The target is a DUF2922 domain-containing protein from Eubacteriales.

Target sequence: MATKEMLELVFTNQMGREVVLRVKDPKADLTPAQVAAAMDTIIASNVFTTTGGDLVNKKDVRLVSSSVTDLWNP

Starting minibinder: SIEEQLLRGRSPEEIIAFVELTFEILIQSGNFKSLEALAKILRMLIRVLDAIAGKVSKKSRKEWEKLKKRIEKELKKVEAAQ

Predicted starting complex, target first:
């Protein structure tokens, strides 16, 4: 079984819309504080363009896992 | 300032981990306002790493060096593309 993890960082922009930035295979020992600090830095840097303006707030952080099961391997 | 806020109250190991995550967000997400905007934040990350250079433990030195080289390599690509 192969499992892939994606860290989803959910922000809101100036128009109040959600914007998700994704990181593949995040390190297992990341803490919520480290993630929050990185998100604050992204907001402060104002480096990303979105259709609803600048990123302004943190809204959510999700760890999304997916797996592929080989039905012919058991 | 962003740099001062990042450095305040954090150990060198915490700063390395935080810089690495921020860098991964930048290189794995692609919708930048401009190459100049990307270059500015990459330079800032390098400055943050340099600010802790004298405080990095022997056990973390290799990780710090590898991360700094990765960011410098990306910055050179961005500058060349401008």
């Amino acid at each position: 079984m192969a499992t892939k993890e994606m860290l989803e960082l959910v922000f809101t922009n100036q128009m109040g819309r959600e914007v998700v930035l994704r990181v593949k295979d995040p390190k297992a020992d990341l803490t919520p504080a480290q993630v929050a600090a990185a998100m604050d830095t992204i907001i402060a840097s104002n480096v990303f363009t979105t259709t609803g303006g600048d990123l302004v707030n943190k809204k959510d952080v999700r760890l999304v896992s997916s797996s592929v099961t080989d039905l012919w391997n058991p | 300032s962003i740099e001062e806020q990042l450095l305040r109250g954090r150990s060198p190991e915490e700063i390395i981990a935080f810089v690495e995550l921020t860098f991964e967000i930048l290189i794995q997400s692609g919708n930048f306002k401009s190459l100049e905007a990307l270059a500015k934040i990459l330079r800032m990350l390098i400055r943050v790493l340099d600010a802790i250079a004298g405080k990095v433990s022997k056990k973390s030195r290799k990780e710090w060096e590898k991360l700094k080289k990765r960011i410098e390599k990306e910055l050179k690509k961005v500058e060349a593309a401008q």

All structures and binding effects here are computed rather than measured, so they may be mistaken.

Round 1 makes three substitutions in the binder: E20R, I25L and I41E. E20 forms a salt bridge with the target's K27, I25 sits among its hydrophobic L9, L21, V23, I42 and F48, and I41 touches its S45. Predicted binding is weaker. R20 pairs with target D29, L25 loses F48, and E41 still meets S45. Poorer packing or the new charge at 41 could be responsible.

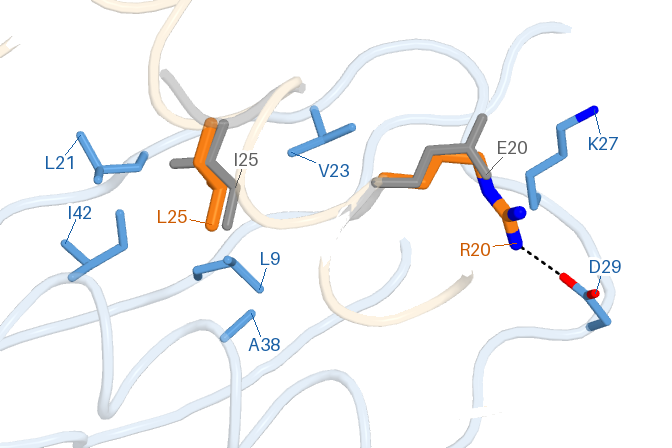
I25L and E20R near target L9, V23, K27, D29 and I42, with old side chains gray, new ones orange and target residues blue. Here and below, any dashes link polar atoms that lie close in one sampled model; the text follows the consensus of the predictions, so the two can differ.

Round 2 tries L21Y and A37W on the starting design. The binder's L21 rests against target L30, V35 and A38, and its A37 against target V47. The pair makes predicted binding far weaker. No reliable bound arrangement emerges, so crowding by the larger rings is only a guess.

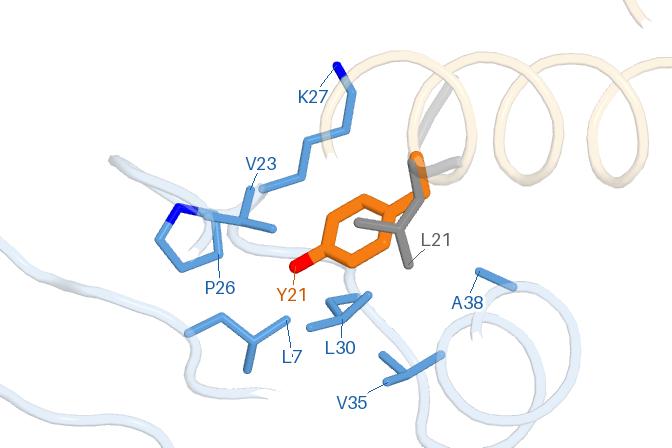
L21Y among target L7, V23, L30, V35 and A38.

Round 3 tests E20R alone, replacing the glutamate paired with target K27. Predicted binding is about the same. The arginine still lies against K27 but bridges to target D29, apparently trading one charge pair for another. That points to I25L or I41E as the trouble in round 1.

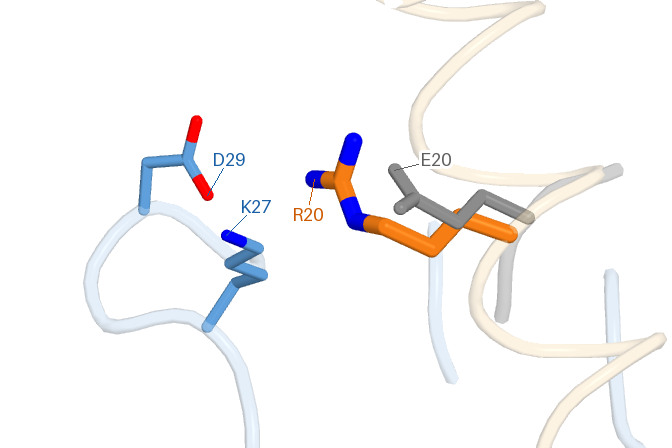
E20R beside target K27 and D29.

Round 4 combines L6S, S29A and I41L. The old residues respectively graze the target's T41, lean on its F48 and touch its S45. Predicted binding is stronger, and this becomes the working design. A29 adds target L21 and L41 adds target V47, while S6 stays peripheral and binder L26 loses target I42. The added hydrophobic contacts probably help, though no substitution is isolated.

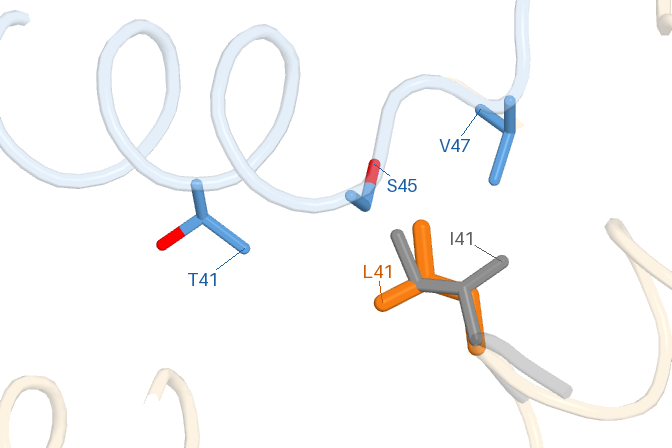
I41L beside target T41, S45 and V47.

Round 5 makes E74A in the binder's fourth helix, where the glutamate has no lasting contact with the target. Predicted binding hardly moves, and the substitution is left out. Alanine also stays clear of the target, which likely explains the indifference.

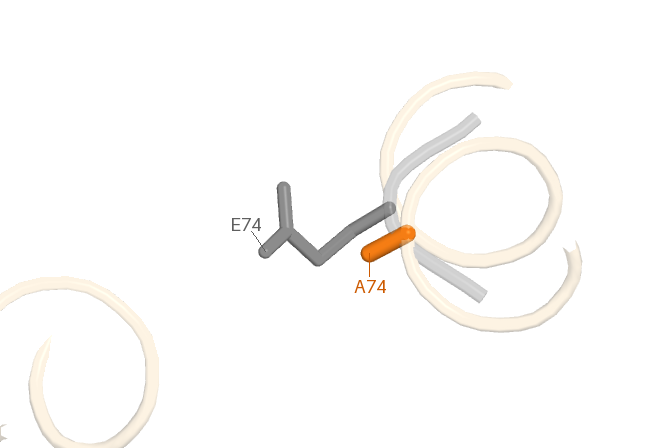
E74A, with no target residue close enough to draw.

Round 6 brings Q28M, A29I and N31Y. Q28 touches target V23 and hydrogen-bonds to the backbone of target K24, A29 meets target L21 and F48, and N31 shares a backbone hydrogen bond with target T49. The result is far weaker predicted binding. I29 keeps its neighbours, but M28 and Y31 only skim the surface, and both hydrogen bonds disappear. Methionine cannot replace glutamine's amide, and the bulkier loop may sit differently.

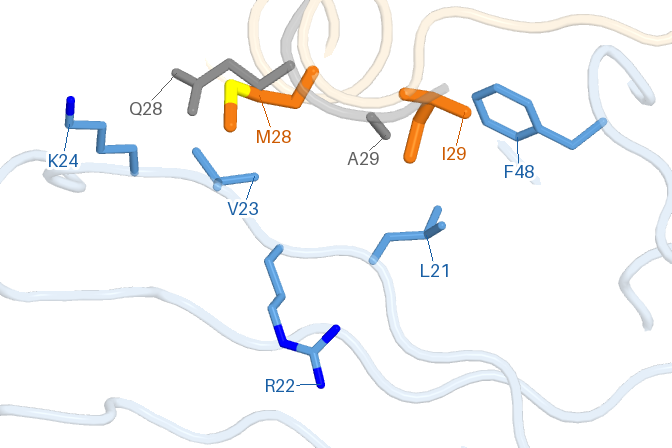
Q28M and A29I near target L21, R22, V23, K24 and F48.

Round 7 tries A17W, L26V and A37F, at positions that brush the target's Q34, contact its F48 and contact its V47, respectively. Binding is predicted to be much weaker. W17 reaches target K27, L30 and Q34, and F37 adds target N46, but V26 makes little contact and binder L21 loses L30. The tryptophan may displace that leucine while the shorter valine leaves a gap.

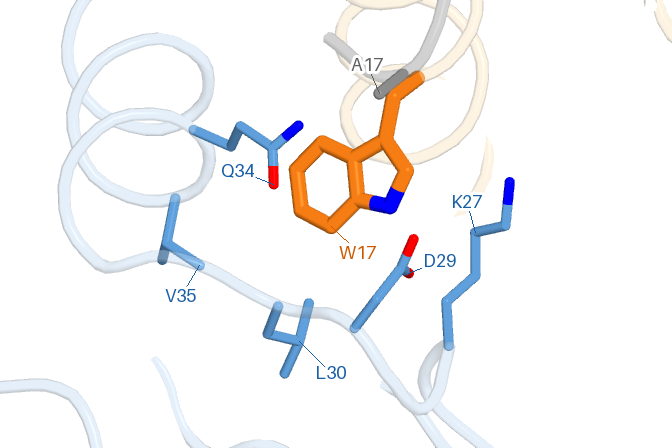
A17W near target K27, D29, L30, Q34 and V35.

Round 8 makes A17L, E20D and K33G. A17 grazes target Q34 and E20 pairs with target K27, while K33 lies along the target's loop from N46 to T49 and bridges to its D54. Predicted binding is essentially unchanged, so the working design stays. L17 contacts target K27, D29 and Q34, D20 keeps its salt bridge, and G33 retains only a backbone hydrogen bond to target V47. Either the lysine side chain matters little or the other changes offset its loss.

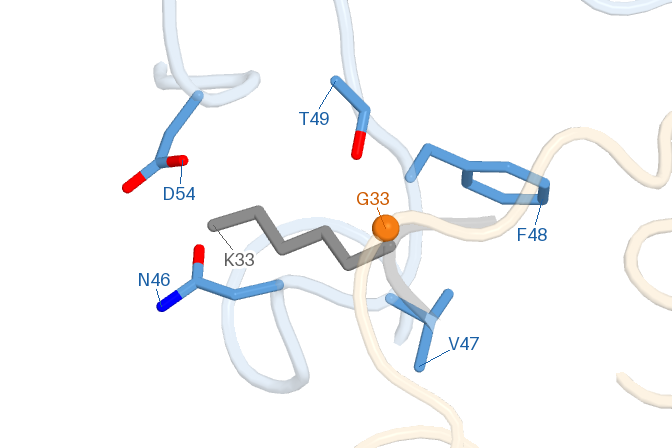
K33G beside target N46, V47, F48, T49 and D54.

Round 9 pairs E20R with A37Y, changing the partners of target K27 and V47. There is no real shift in predicted binding, and neither is kept. R20 again bridges to target D29, and Y37 touches target N46 and V47. A ring evidently can fit at binder position 37, casting suspicion on the other substitutions in rounds 2 and 7.

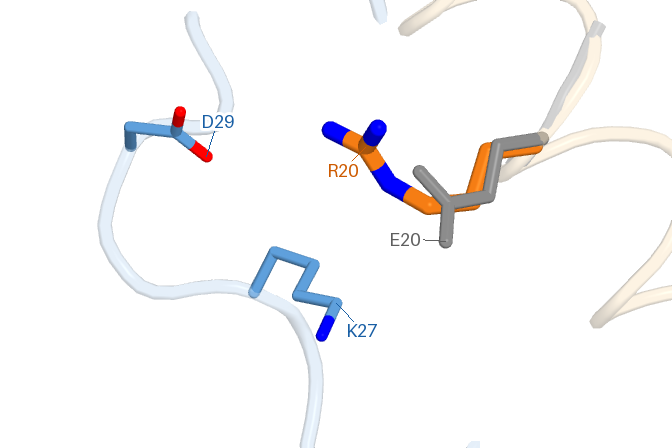
E20R with target K27 and D29.

Round 10 makes the single substitution F18I, where phenylalanine lies against A37, A38 and T41 on a target helix. Predicted binding becomes far stronger, and I18 joins the working design. It contacts target Q34, A37 and A38, while binder E14 now reaches Q34 and binder T22 reaches T41. The smaller, branched side chain probably lets the two helices fit together more closely.

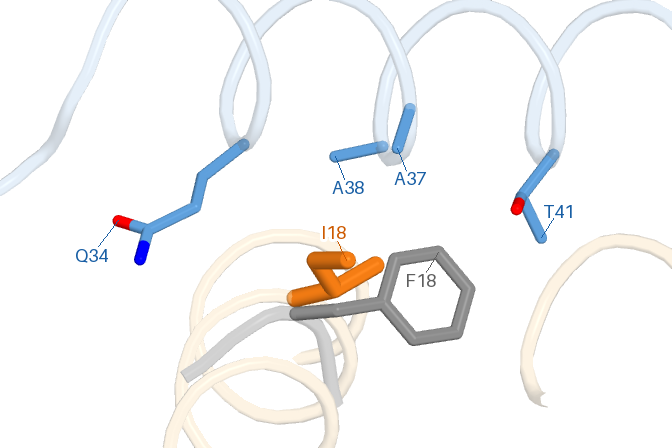
F18I against target Q34, A37, A38 and T41.

Round 11 tests I18M and Q28M, replacing that isoleucine on the target helix and the glutamine bonded to target K24. This weakens predicted binding. M18 and binder E14 both lose target Q34, binder T22 loses target T41, and M28 lacks the hydrogen bond. Both substitutions plausibly cost something.

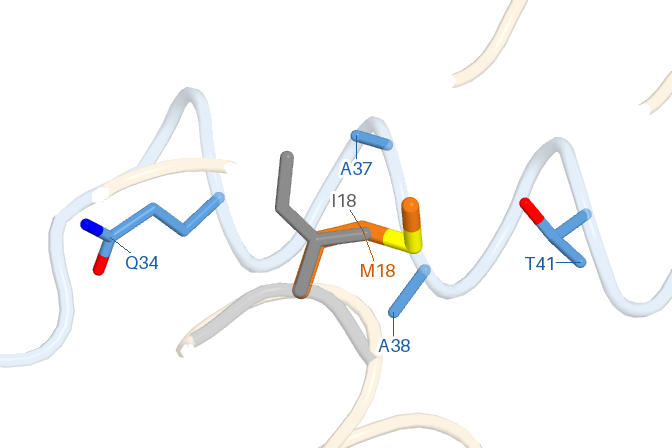
I18M against target Q34, A37, A38 and T41.

Round 12 combines E14D, L21R and I25F. E14 touches target Q34, binder L21 nestles among target V23, L30, V35 and A38, and I25 meets target L9, I42 and F48. Predicted binding comes out far weaker. D14 hydrogen-bonds to Q34 and F25 finds other hydrophobic neighbours but loses F48. R21 gives up most of leucine's contacts, pairing with target D29 close to the positive K27. Lost packing and charge repulsion may outweigh the new bonds.

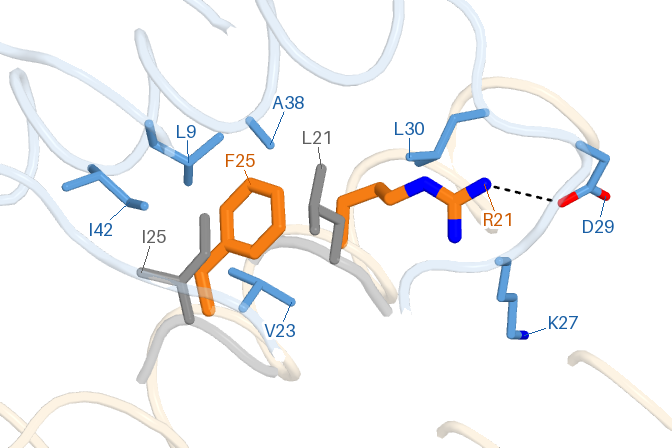
I25F and L21R near target L9, V23, K27, D29, L30 and I42.

Round 13 tries L21K, A29W and K33N. Binder L21 occupies its hydrophobic patch, A29 touches target F48, and K33 engages the target's loop around V47, along with its D54. Much weaker predicted binding follows. The binder cannot be placed with confidence, so contacts offer no explanation, though a charge at 21 and bulk at 29 are reasonable suspects.

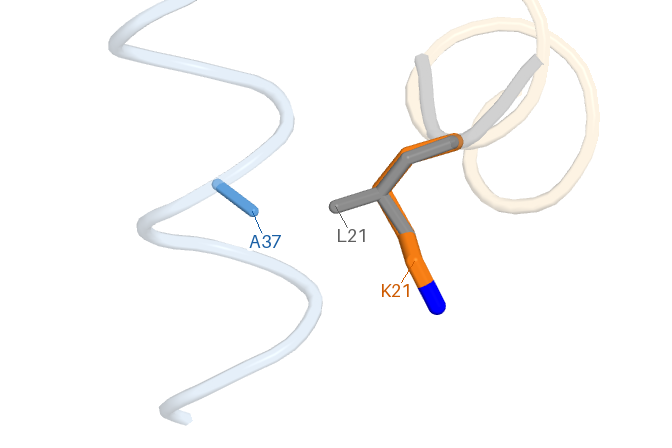
L21K near target A37, with the old binder laid onto the new pose.

Round 14 makes E14D, L21K and T22E, where the old residues touch the target's Q34, its patch around V35 and its T41, respectively. Predicted binding is again far weaker, and the modelled placement is uncertain. Burying two charged side chains against a largely nonpolar surface would probably be costly.

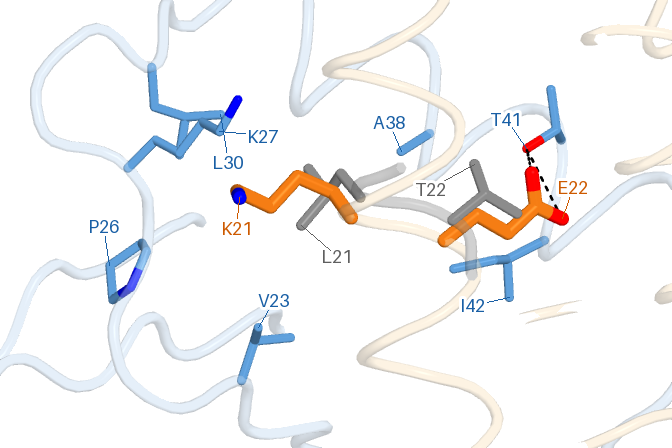
L21K and T22E near target V23, L30, A38, T41 and I42.

Round 15 brings I18F, L21W and K33L, replacing residues that contact the target's helix at Q34, its patch around V35 and its loop around V47. The variant is predicted to bind far more weakly. With F18 back, the contacts gained by binder E14 and T22 vanish. W21 finds new neighbours but loses target V23 and A38, and L33 loses the bonds to target V47 and D54. Undoing round 10 likely accounts for much of the drop.

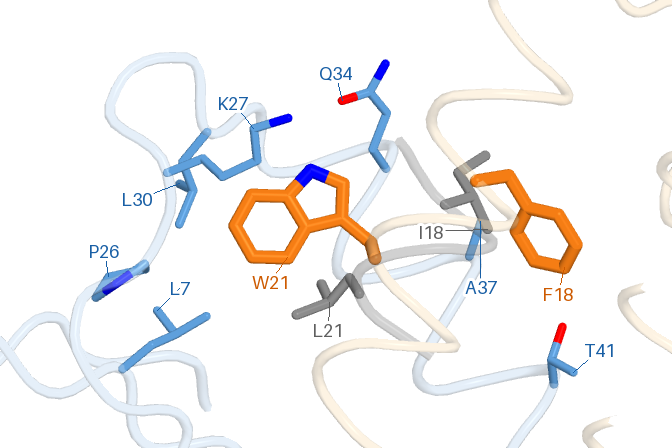
L21W and I18F near target L7, P26, L30, Q34, A37 and T41.

Round 16 pairs S6L with A29N. S6 scarcely reaches target T41, and A29 rests on target F48. Predicted binding is stronger, and both substitutions are kept. N29 touches target L21 and F48 and hydrogen-bonds to the backbone of target R22, while L6 remains marginal and binder T22 loses T41. The new hydrogen bond is the likeliest source of the gain, although the two changes are not tested separately.

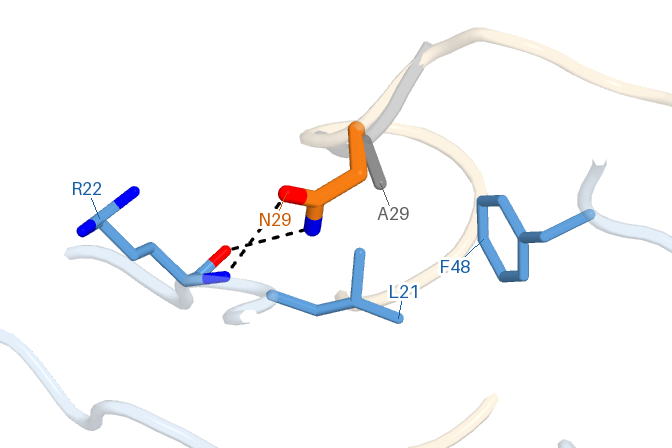
A29N beside target L21, R22 and F48.

This is the best design overall, with far stronger predicted binding than the start, from which it differs by F18I, S29N and I41L.

Final sequence: SIEEQLLRGRSPEEIIAIVELTFEILIQNGNFKSLEALAKLLRMLIRVLDAIAGKVSKKSRKEWEKLKKRIEKELKKVEAAQ

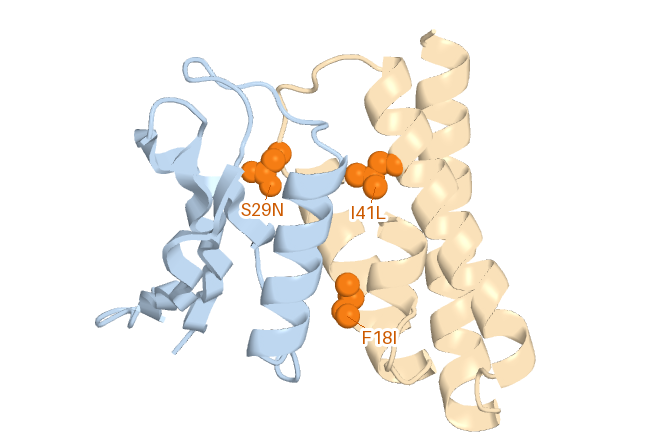
The whole final complex, with the target pale blue, the binder pale orange and the side chains that differ from the start as orange spheres.

The predictions favor a binder whose second helix presents medium-sized hydrophobic side chains. The clearest preference is isoleucine over phenylalanine at 18, facing target Q34, A37 and A38. Leucine at 21 suits the patch around target V23, L30 and V35, and isoleucine at 25 reaches target L9, I42 and F48. The binder's L26, F32 and L41 extend the packing across target F48 and V47.

Around that core, the predictions favor hydrogen bonds to the target's backbone: from the amide side chains of binder Q28 and N29 to target K24 and R22, and from the binder's backbone at 31 and 33 to target T49 and V47. Binder position 20 accepts either charge, 74 appears unimportant, and 6 and 37 look permissive. What to avoid is inferred from combined substitutions and so is less certain: charges or large rings at 21, methionine in place of the amide at 28, and bulky hydrophobic residues at 29.